A phenylalanine juts from a helix of the target, a metallophosphoesterase family protein from Erysipelotrichaceae. It belongs to a hydrophobic patch that shares the binding site with an acidic loop and a cluster of histidines. Our starting point is a 66-residue minibinder, and every mutation is made in the binder. The structures and all changes in binding come from prediction, not measurement.

Target sequence: MKRILLISDSHGEQARVRRIRRMHASMDVCIHLGDIGFDPKRLRGFYIVQGNHDPASYGLVQQQILELEGCRILLLHGHQLEMEAAAAMQGRADEEDTYAAFLRQIEIAGARRARACGCQALFHGHTHMRLDQEVEGVRILNPGSLFFNREEALASYACVDLDNGQIRCQFHLLPLPHN

Starting binder: QRFFTYEELKNMTVKEIIEFFKKYGYPPTYTFSFTDKKTGSKRYAIVFDGYLFLIIDENGKLIALR

Backbone model:
């Protein structure tokens, strides 16, 4: 069994990341899914992917594949999925709420990208919304933001257990950071 | 990073909102049109970096902020 600390969209909350890392010092793997907001040298030992607000000077990769405990997991921030989602929405007239439909198209695009990479799972951020669901045979996790989650007055991260191809996710909820 | 509310934006034109968001580093990324099922009216969605989602009517009036 391997244990993962999964963090995203910290947007400058360096002290919060430091406290969470210390609280979870026994984790086997630490992942930051992008939009860091501080020097990535403070994330030494993390797997990191570039968010759309991370300067190119950070030298971060756009996506990675993590192979662990019989799982292939695609890591990406998720802003890359918006173009396909917007294209899928063009000209629609259905019963579903348009915003909810757009968010679902994000996850469908993500699932298809993960499958194209031979991955059973996708871990992503960007939307500032916690997610744990299966889409087109792909397990999708979004830990939410350490700074601000949409439609909640809370921040969040996740602890993930990998064991023999099984993925178990536990969300941790936090108050909004002080300004 | 700054997050914005409907109350902050409700008295601005869509053009003013776009310029305001560009100033804070959130240019619009994608737009699309759709038909509102309830009214049958054409609507437009403007996406700002997947974070902000504006819905406007065919006259350019702000209908919703998500």
């Amino acid at each position: 069994m391997k244990r993962i600390l999964l963090i995203s969209d910290s947007h400058g909350e360096q002290a919060r990341v430091r406290r969470i890392r210390r609280m979870h010092a026994s984790m086997d793997v630490c992942i930051h899914l992008g939009d860091i907001g501080f020097d990535p040298k403070r994330l030494r030992g993390f797997y990191i992917v570039q968010g759309n607000h991370d300067p190119a000077s950070y030298g971060l990769v756009q996506q990675q594949i993590l192979e662990l405990e019989g799982c292939r997991i695609l890591l990406l921030h998720g802003h890359q999925l918006e173009m396909e989602a917007a294209a899928a929405m063009q000209g629609r007239a259905d019963e579903e709420d348009t915003y909810a439909a757009f968010l679902r198209q994000i996850e469908i695009a993500g699932a298809r990208r993960a499958r194209a990479c031979g991955c059973q799972a996708l871990f992503h951020g960007h939307t500032h919304m916690r997610l744990d669901q299966e889409v087109e045979g792909v397990r999708i996790l979004n830990p939410g933001s350490l700074f601000f989650n949409r439609e909640e007055a809370l921040a969040s991260y996740a602890c993930v257990d990998l064991d023999n191809g099984q993925i178990r996710c536990q969300f941790h909820l936090l108050p909004l950071p002080h300004n | 990073q700054r997050f914005f509310t409907y109350e902050e934006l409700k008295n601005m034109t869509v053009k003013e909102i776009i310029e305001f968001f560009k100033k804070y580093g959130y240019p619009p990324t994608y737009t699309f049109s759709f038909t509102d099922k309830k009214t049958g009216s054409k609507r437009y969605a403007i996406v700002f970096d997947g974070y902000l989602f504006l819905i406007i009517d065919e006259n350019g009036k702000l209908i919703a902020l998500r």

## Step 1: The last residue

The binder's Arg66 forms a salt bridge with target Asp97, leans on Tyr99 and hydrogen-bonds through its backbone to Arg150. What does Arg66Gln do?

It is predicted to diminish binding, and the starting design remains the running best. No reliable pose emerges, but a positive charge plausibly suits the nearby acidic loop.

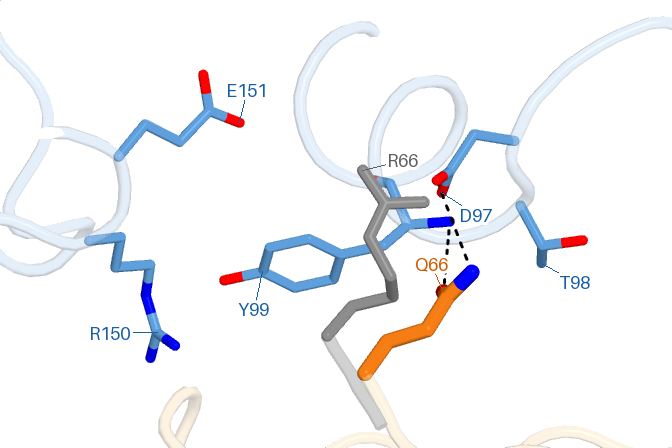
Arg66Gln near target Asp97, Tyr99 and Arg150, with the old side chain gray, the new one orange and target residues blue. In every panel, a dashed line is a polar contact in that particular model; the text goes by what most predictions agree on, which may be fewer bonds.

## Step 2: Two aromatic rings

The binder's Tyr26, in a loop, touches target His53, while its Phe53, on the third strand, meets Thr98, Tyr99 and Phe102. How does Tyr26Met/Phe53Gln fare?

The pair underperforms in silico and is dropped, with its placement uncertain. A polar amide may sit poorly against the target's rings, though either mutation could be responsible.

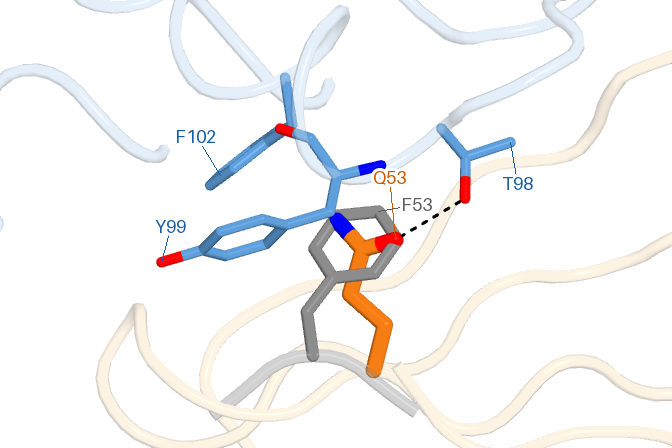
Phe53Gln beside target Thr98, Tyr99 and Phe102.

## Step 3: The fourth strand

The binder's Ala64 has no consistent contact with the target. Does Ala64Lys make a difference?

Predicted binding is essentially unchanged, so alanine stays. The lysine finds no lasting partner in this design either.

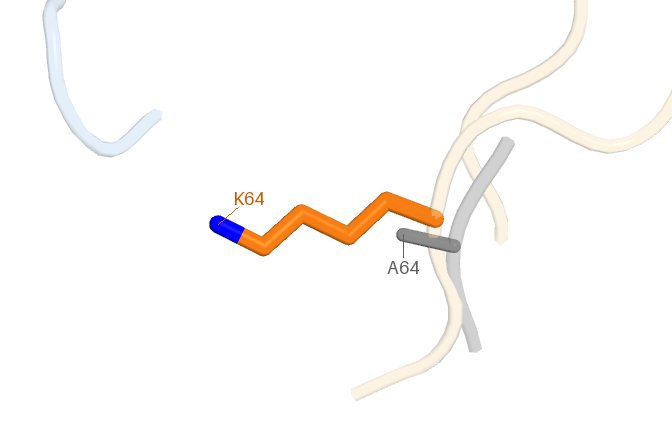
Ala64Lys, with no target residue near enough to draw.

## Step 4: Two branched side chains

On the binder's first strand, Phe32 nestles among target Ala86, Met89, Gln90, Thr98 and Phe102, while binder Arg66 pairs with Asp97. What follows from Phe32Ile/Arg66Leu?

The modelled interface deteriorates sharply, and the variant is discarded without a dependable pose. Lost packing and lost charge could both contribute.

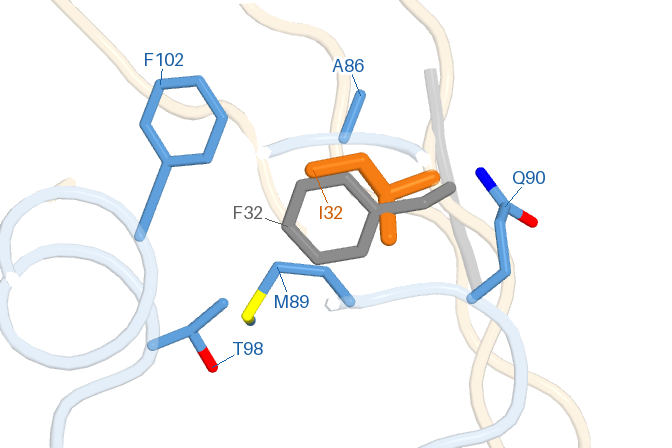
Phe32Ile among target Ala86, Met89, Gln90, Thr98 and Phe102.

## Step 5: Position 32 alone

Suppose only the ring facing target Met89 and Phe102 changes. What should we expect of Phe32Lys?

By the model, this variant is far less likely to bind, so phenylalanine stays. The binder cannot be placed with confidence, but the likely cost is trading a broad hydrophobic ring for a charge that resists burial.

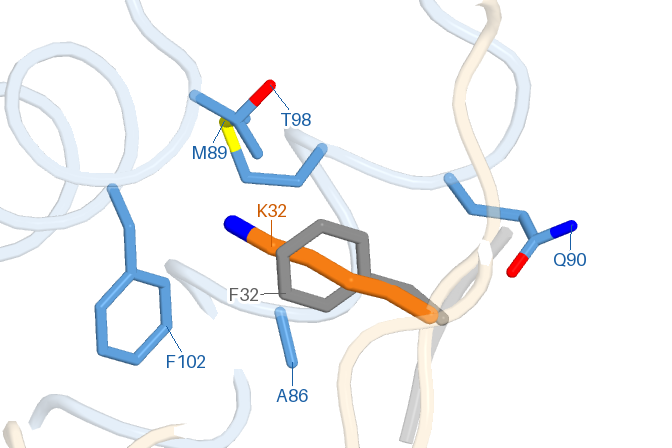
Phe32Lys laid onto the earlier pose, near target Ala86, Met89 and Phe102.

## Step 6: Along the first strand

The binder's Tyr30 lies against Glu82, Met83 and Ala86 on a target helix, and its Thr31 grazes Gln90. What about Tyr30Lys/Thr31Asn?

It is predicted to diminish binding greatly and is set aside. There is no trustworthy pose to inspect. Lysine may suit the nonpolar part of that helix poorly, or asparagine may weaken the strand.

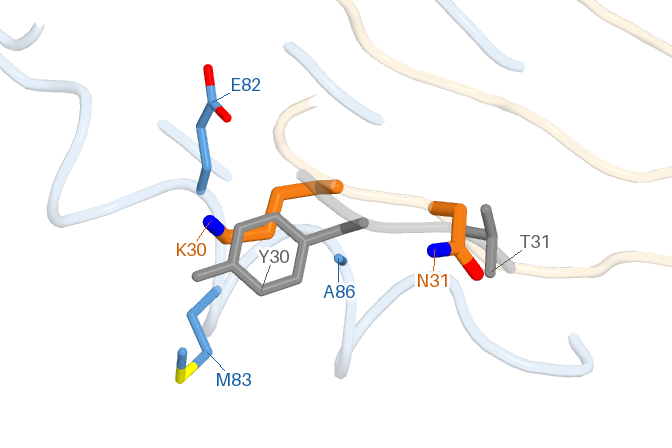
Tyr30Lys/Thr31Asn beside target Glu82, Met83 and Ala86.

## Step 7: Three loop positions

In the binder, Tyr26 touches target His53, Lys37 rests along target Ala93, Asp94 and Glu95, and Arg66 pairs with target Asp97. Where does Tyr26Phe/Lys37Leu/Arg66Lys lead?

It performs about equally in silico, and the running best stands. Phenylalanine and leucine preserve the old packing. Lys66 still touches target Tyr99 but loses the salt bridge, so keeping the charge may be enough, unless the other mutations compensate.

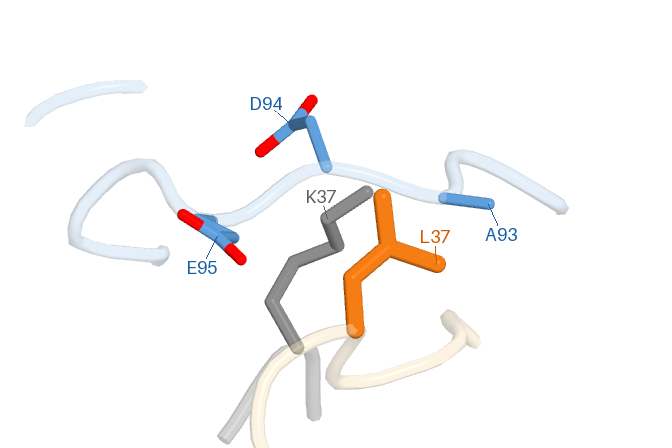
Lys37Leu alongside target Ala93, Asp94 and Glu95.

## Step 8: Ring and strand edge

The binder's Phe32 sits in the hydrophobic patch, and its Thr35 hydrogen-bonds backbone to backbone with target Arg92. What does Phe32Leu/Thr35Glu bring?

It underperforms badly in silico, gives no clear pose and is dropped. Leucine may not fill the ring's place, and glutamate may be repelled by the acidic loop. We cannot separate the two effects.

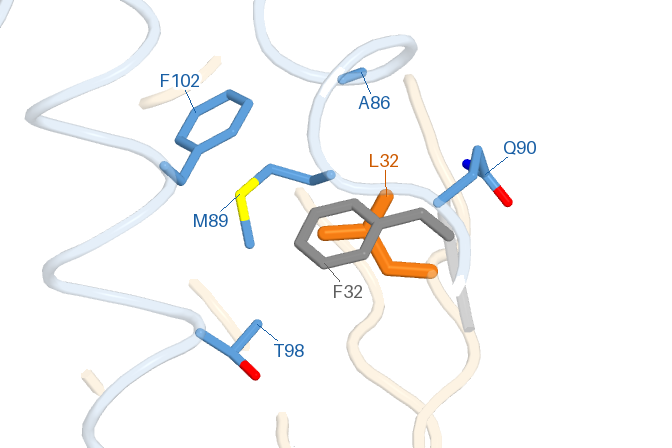
Phe32Leu amid target Ala86, Met89, Thr98 and Phe102.

## Step 9: The first residue

The binder's Gln1 rests on target His11. How does Gln1Met compare?

It is predicted to boost binding and becomes the running best. Methionine keeps that contact and adds target Phe147, probably because a flexible, nonpolar side chain settles well against aromatic rings.

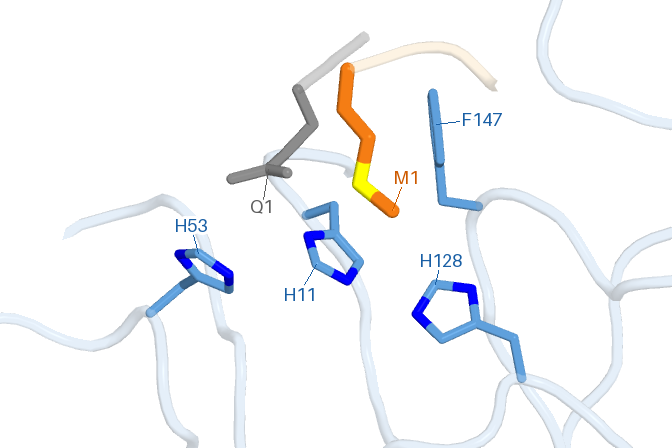
Gln1Met near target His11, His53, His128 and Phe147.

## Step 10: Across the interface

The binder's Phe3 touches target Phe148 and Arg150, its Tyr30 lies on the helix around Met83, and its loop residue Asp49 hydrogen-bonds to Asn52. What comes of Phe3Asn/Tyr30Val/Asp49Glu?

The modelled interface improves, and all three mutations are carried forward. Asn3 still touches target Phe148, Val30 keeps the helix contacts and adds target Phe102, and Glu49 hydrogen-bonds to target Asn52 and His53. A compact, strand-favoring valine or a longer acid might help, but neither is tested alone.

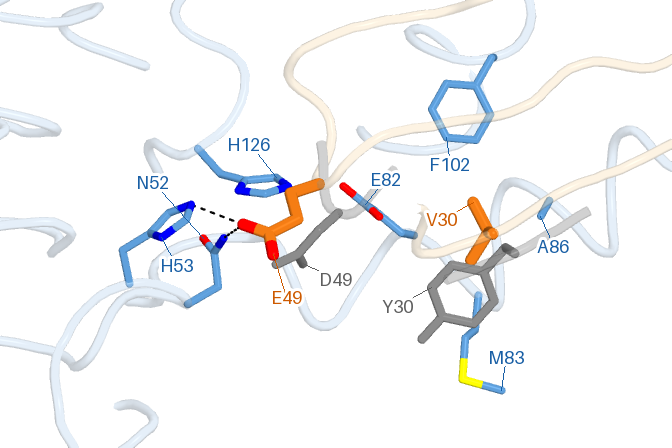
Tyr30Val/Asp49Glu with target Asn52, His53, Glu82, Met83 and Phe102.

## Step 11: Positions 34 and 51

On the binder's first strand Phe34 contacts target Thr98, and on its third Tyr51 touches target Phe148 and bonds through its backbone to Arg150. What happens with Phe34Leu/Tyr51Gln?

The design is more likely to bind, by the model, and takes over as the running best. Leu34 fits against target Arg92, Asp94 and Thr98. Gln51 hydrogen-bonds to the backbone of target His126 and lies against Thr127, His128 and Arg150, suggesting that a slim amide suits this polar region.

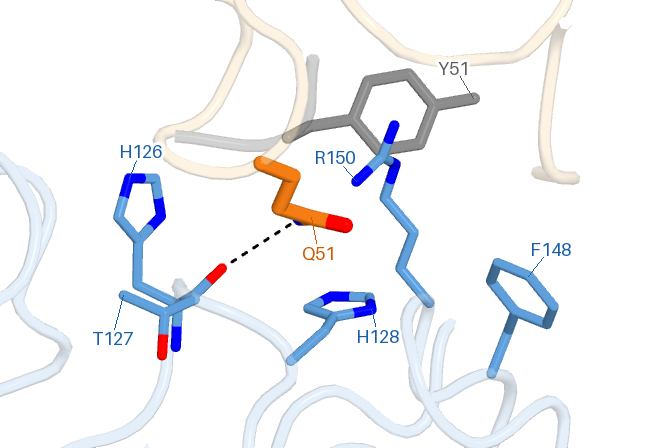
Tyr51Gln near target His126, Thr127, His128, Phe148 and Arg150.

## Step 12: One larger, one smaller

The binder's Leu34 now meets target Arg92, Asp94 and Thr98, while its Val47, on the second strand, touches Phe102. How is Leu34Tyr/Val47Ala received?

The modelled interface deteriorates severely, and neither mutation is kept. With no reliable pose, we can only infer that tyrosine crowds the target loop or that alanine leaves a gap.

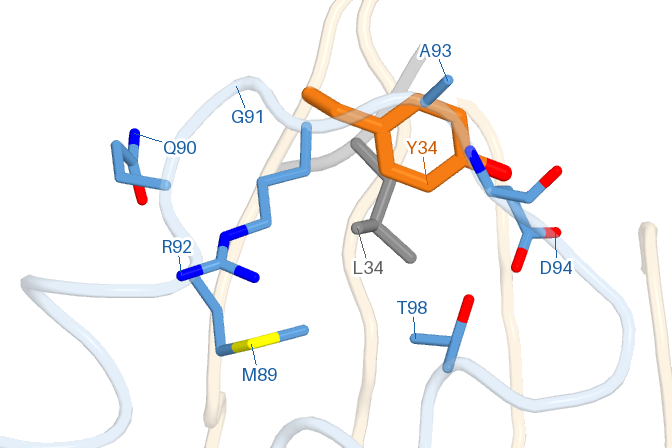
Leu34Tyr laid onto the earlier pose, near target Arg92, Asp94 and Thr98.

## Step 13: A loop and the third strand

The binder's Lys37 now only brushes target Ala93 and Asp94, its Leu52 rests on Arg150, and its Phe53 meets Tyr99 and Phe102. What does Lys37Arg/Leu52Lys/Phe53Leu yield?

It is less likely to bind, by the model, and the running best holds. Arg37 gains a salt bridge with target Glu95, but Lys52 hardly reaches target Arg150 and Leu53 loses target Phe102. Hydrogen bonds to target His126 and Glu82 also vanish. Like-charge repulsion and reduced packing may outweigh the new ion pairing.

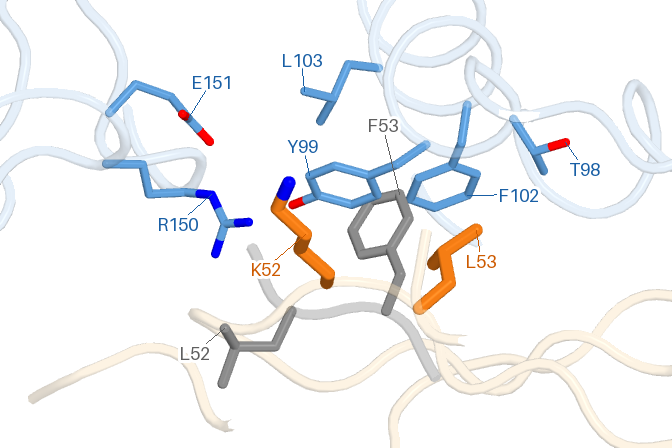
Leu52Lys/Phe53Leu beside target Tyr99, Phe102 and Arg150.

## Step 14: Helix and strand

Neither Phe20, in the binder's second helix, nor its Ala64 holds a steady contact with the target. What would you expect from Phe20Thr/Ala64Lys?

The pair outperforms the running best in silico and replaces it. Thr20 still has no steady target contact, but Lys64 forms a salt bridge with target Asp94 and hydrogen-bonds to the backbone of Glu95. The same lysine made no difference in step 3, so Thr20 or the intervening mutations may help it reach the acidic loop. The contacts do not tell us which.

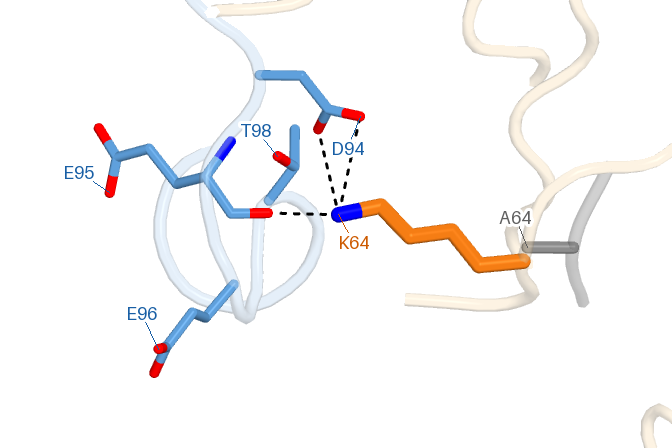
Ala64Lys near target Asp94, Glu95, Glu96 and Thr98.

## Step 15: Position 51 alone

The binder's Gln51 now hydrogen-bonds to target His128 and the backbone of His126. What does the reversal Gln51Tyr do?

It is predicted to diminish binding, so glutamine stays. Tyrosine contacts target Tyr99, Arg150 and Glu151, hydrogen-bonding to the last, but leaves the histidines behind. This single change supports the idea that the amide's bonds there matter.

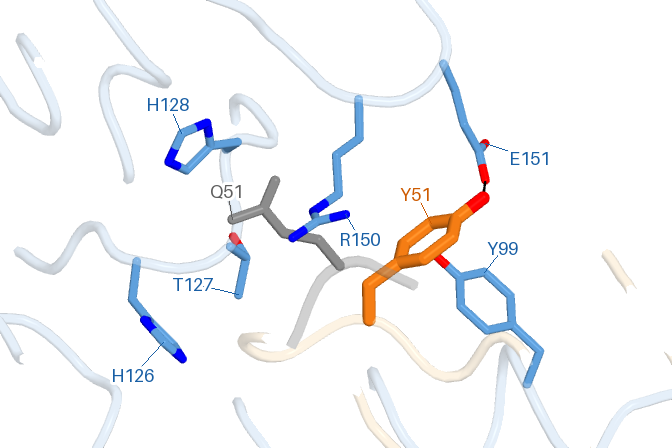
Gln51Tyr among target Tyr99, His126, His128, Arg150 and Glu151.

## Step 16: Ring size and charge

The binder's Tyr26 now hydrogen-bonds to target Arg150, and its Arg66 forms salt bridges with Asp97 and Glu151. How does Tyr26Trp/Arg66Asp turn out?

It underperforms in silico and is not kept. Trp26 rests on target Phe148 without the old hydrogen bond, and Asp66 touches target Tyr99 without either salt bridge. An acid among acids is a plausible liability, although tryptophan may share the blame.

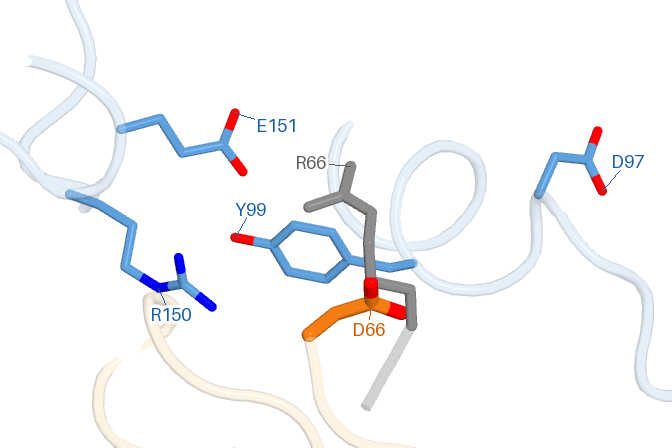
Arg66Asp near target Asp97, Tyr99, Arg150 and Glu151.

## What the target wants

The overall best is the design from step 14, which by the model is far more likely to bind than the start. It carries Gln1Met/Phe3Asn/Phe20Thr/Tyr30Val/Phe34Leu/Asp49Glu/Tyr51Gln/Ala64Lys.

Final binder: MRNFTYEELKNMTVKEIIETFKKYGYPPTVTFSLTDKKTGSKRYAIVFEGQLFLIIDENGKLIKLR

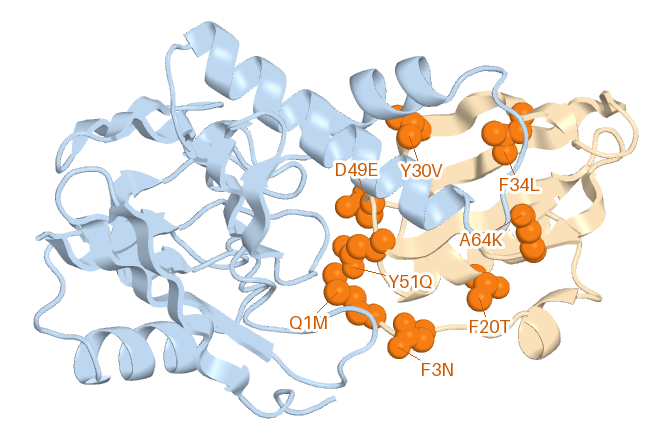
The final complex, with the target pale blue, the binder pale orange and side chains that differ from the start as orange spheres.

The predictions favor hydrophobic cover for the patch around target Thr98 and Phe102. Binder Phe32 is central, flanked by Val30, Leu34, Val47 and Phe53, while the backbones of binder Ser33 and Thr35 pair with the adjoining target loop.

At the histidine cluster, they favor a nonpolar Met1 and a hydrogen-bonding Gln51 on the binder, each supported by a single mutation, with Glu49 adding polar contacts. Toward target Asp94, Asp97 and Glu151, they favor positive side chains at binder position 66 and, in the final setting, 64.

Above all, the predictions argue against replacing binder Phe32, since every variant lacking it fares far worse. More tentatively, because these mutations come in groups, they argue against shrinking binder Val47 or Phe53, placing lysine at position 30 or 52, and presenting acids to the target's acidic loop.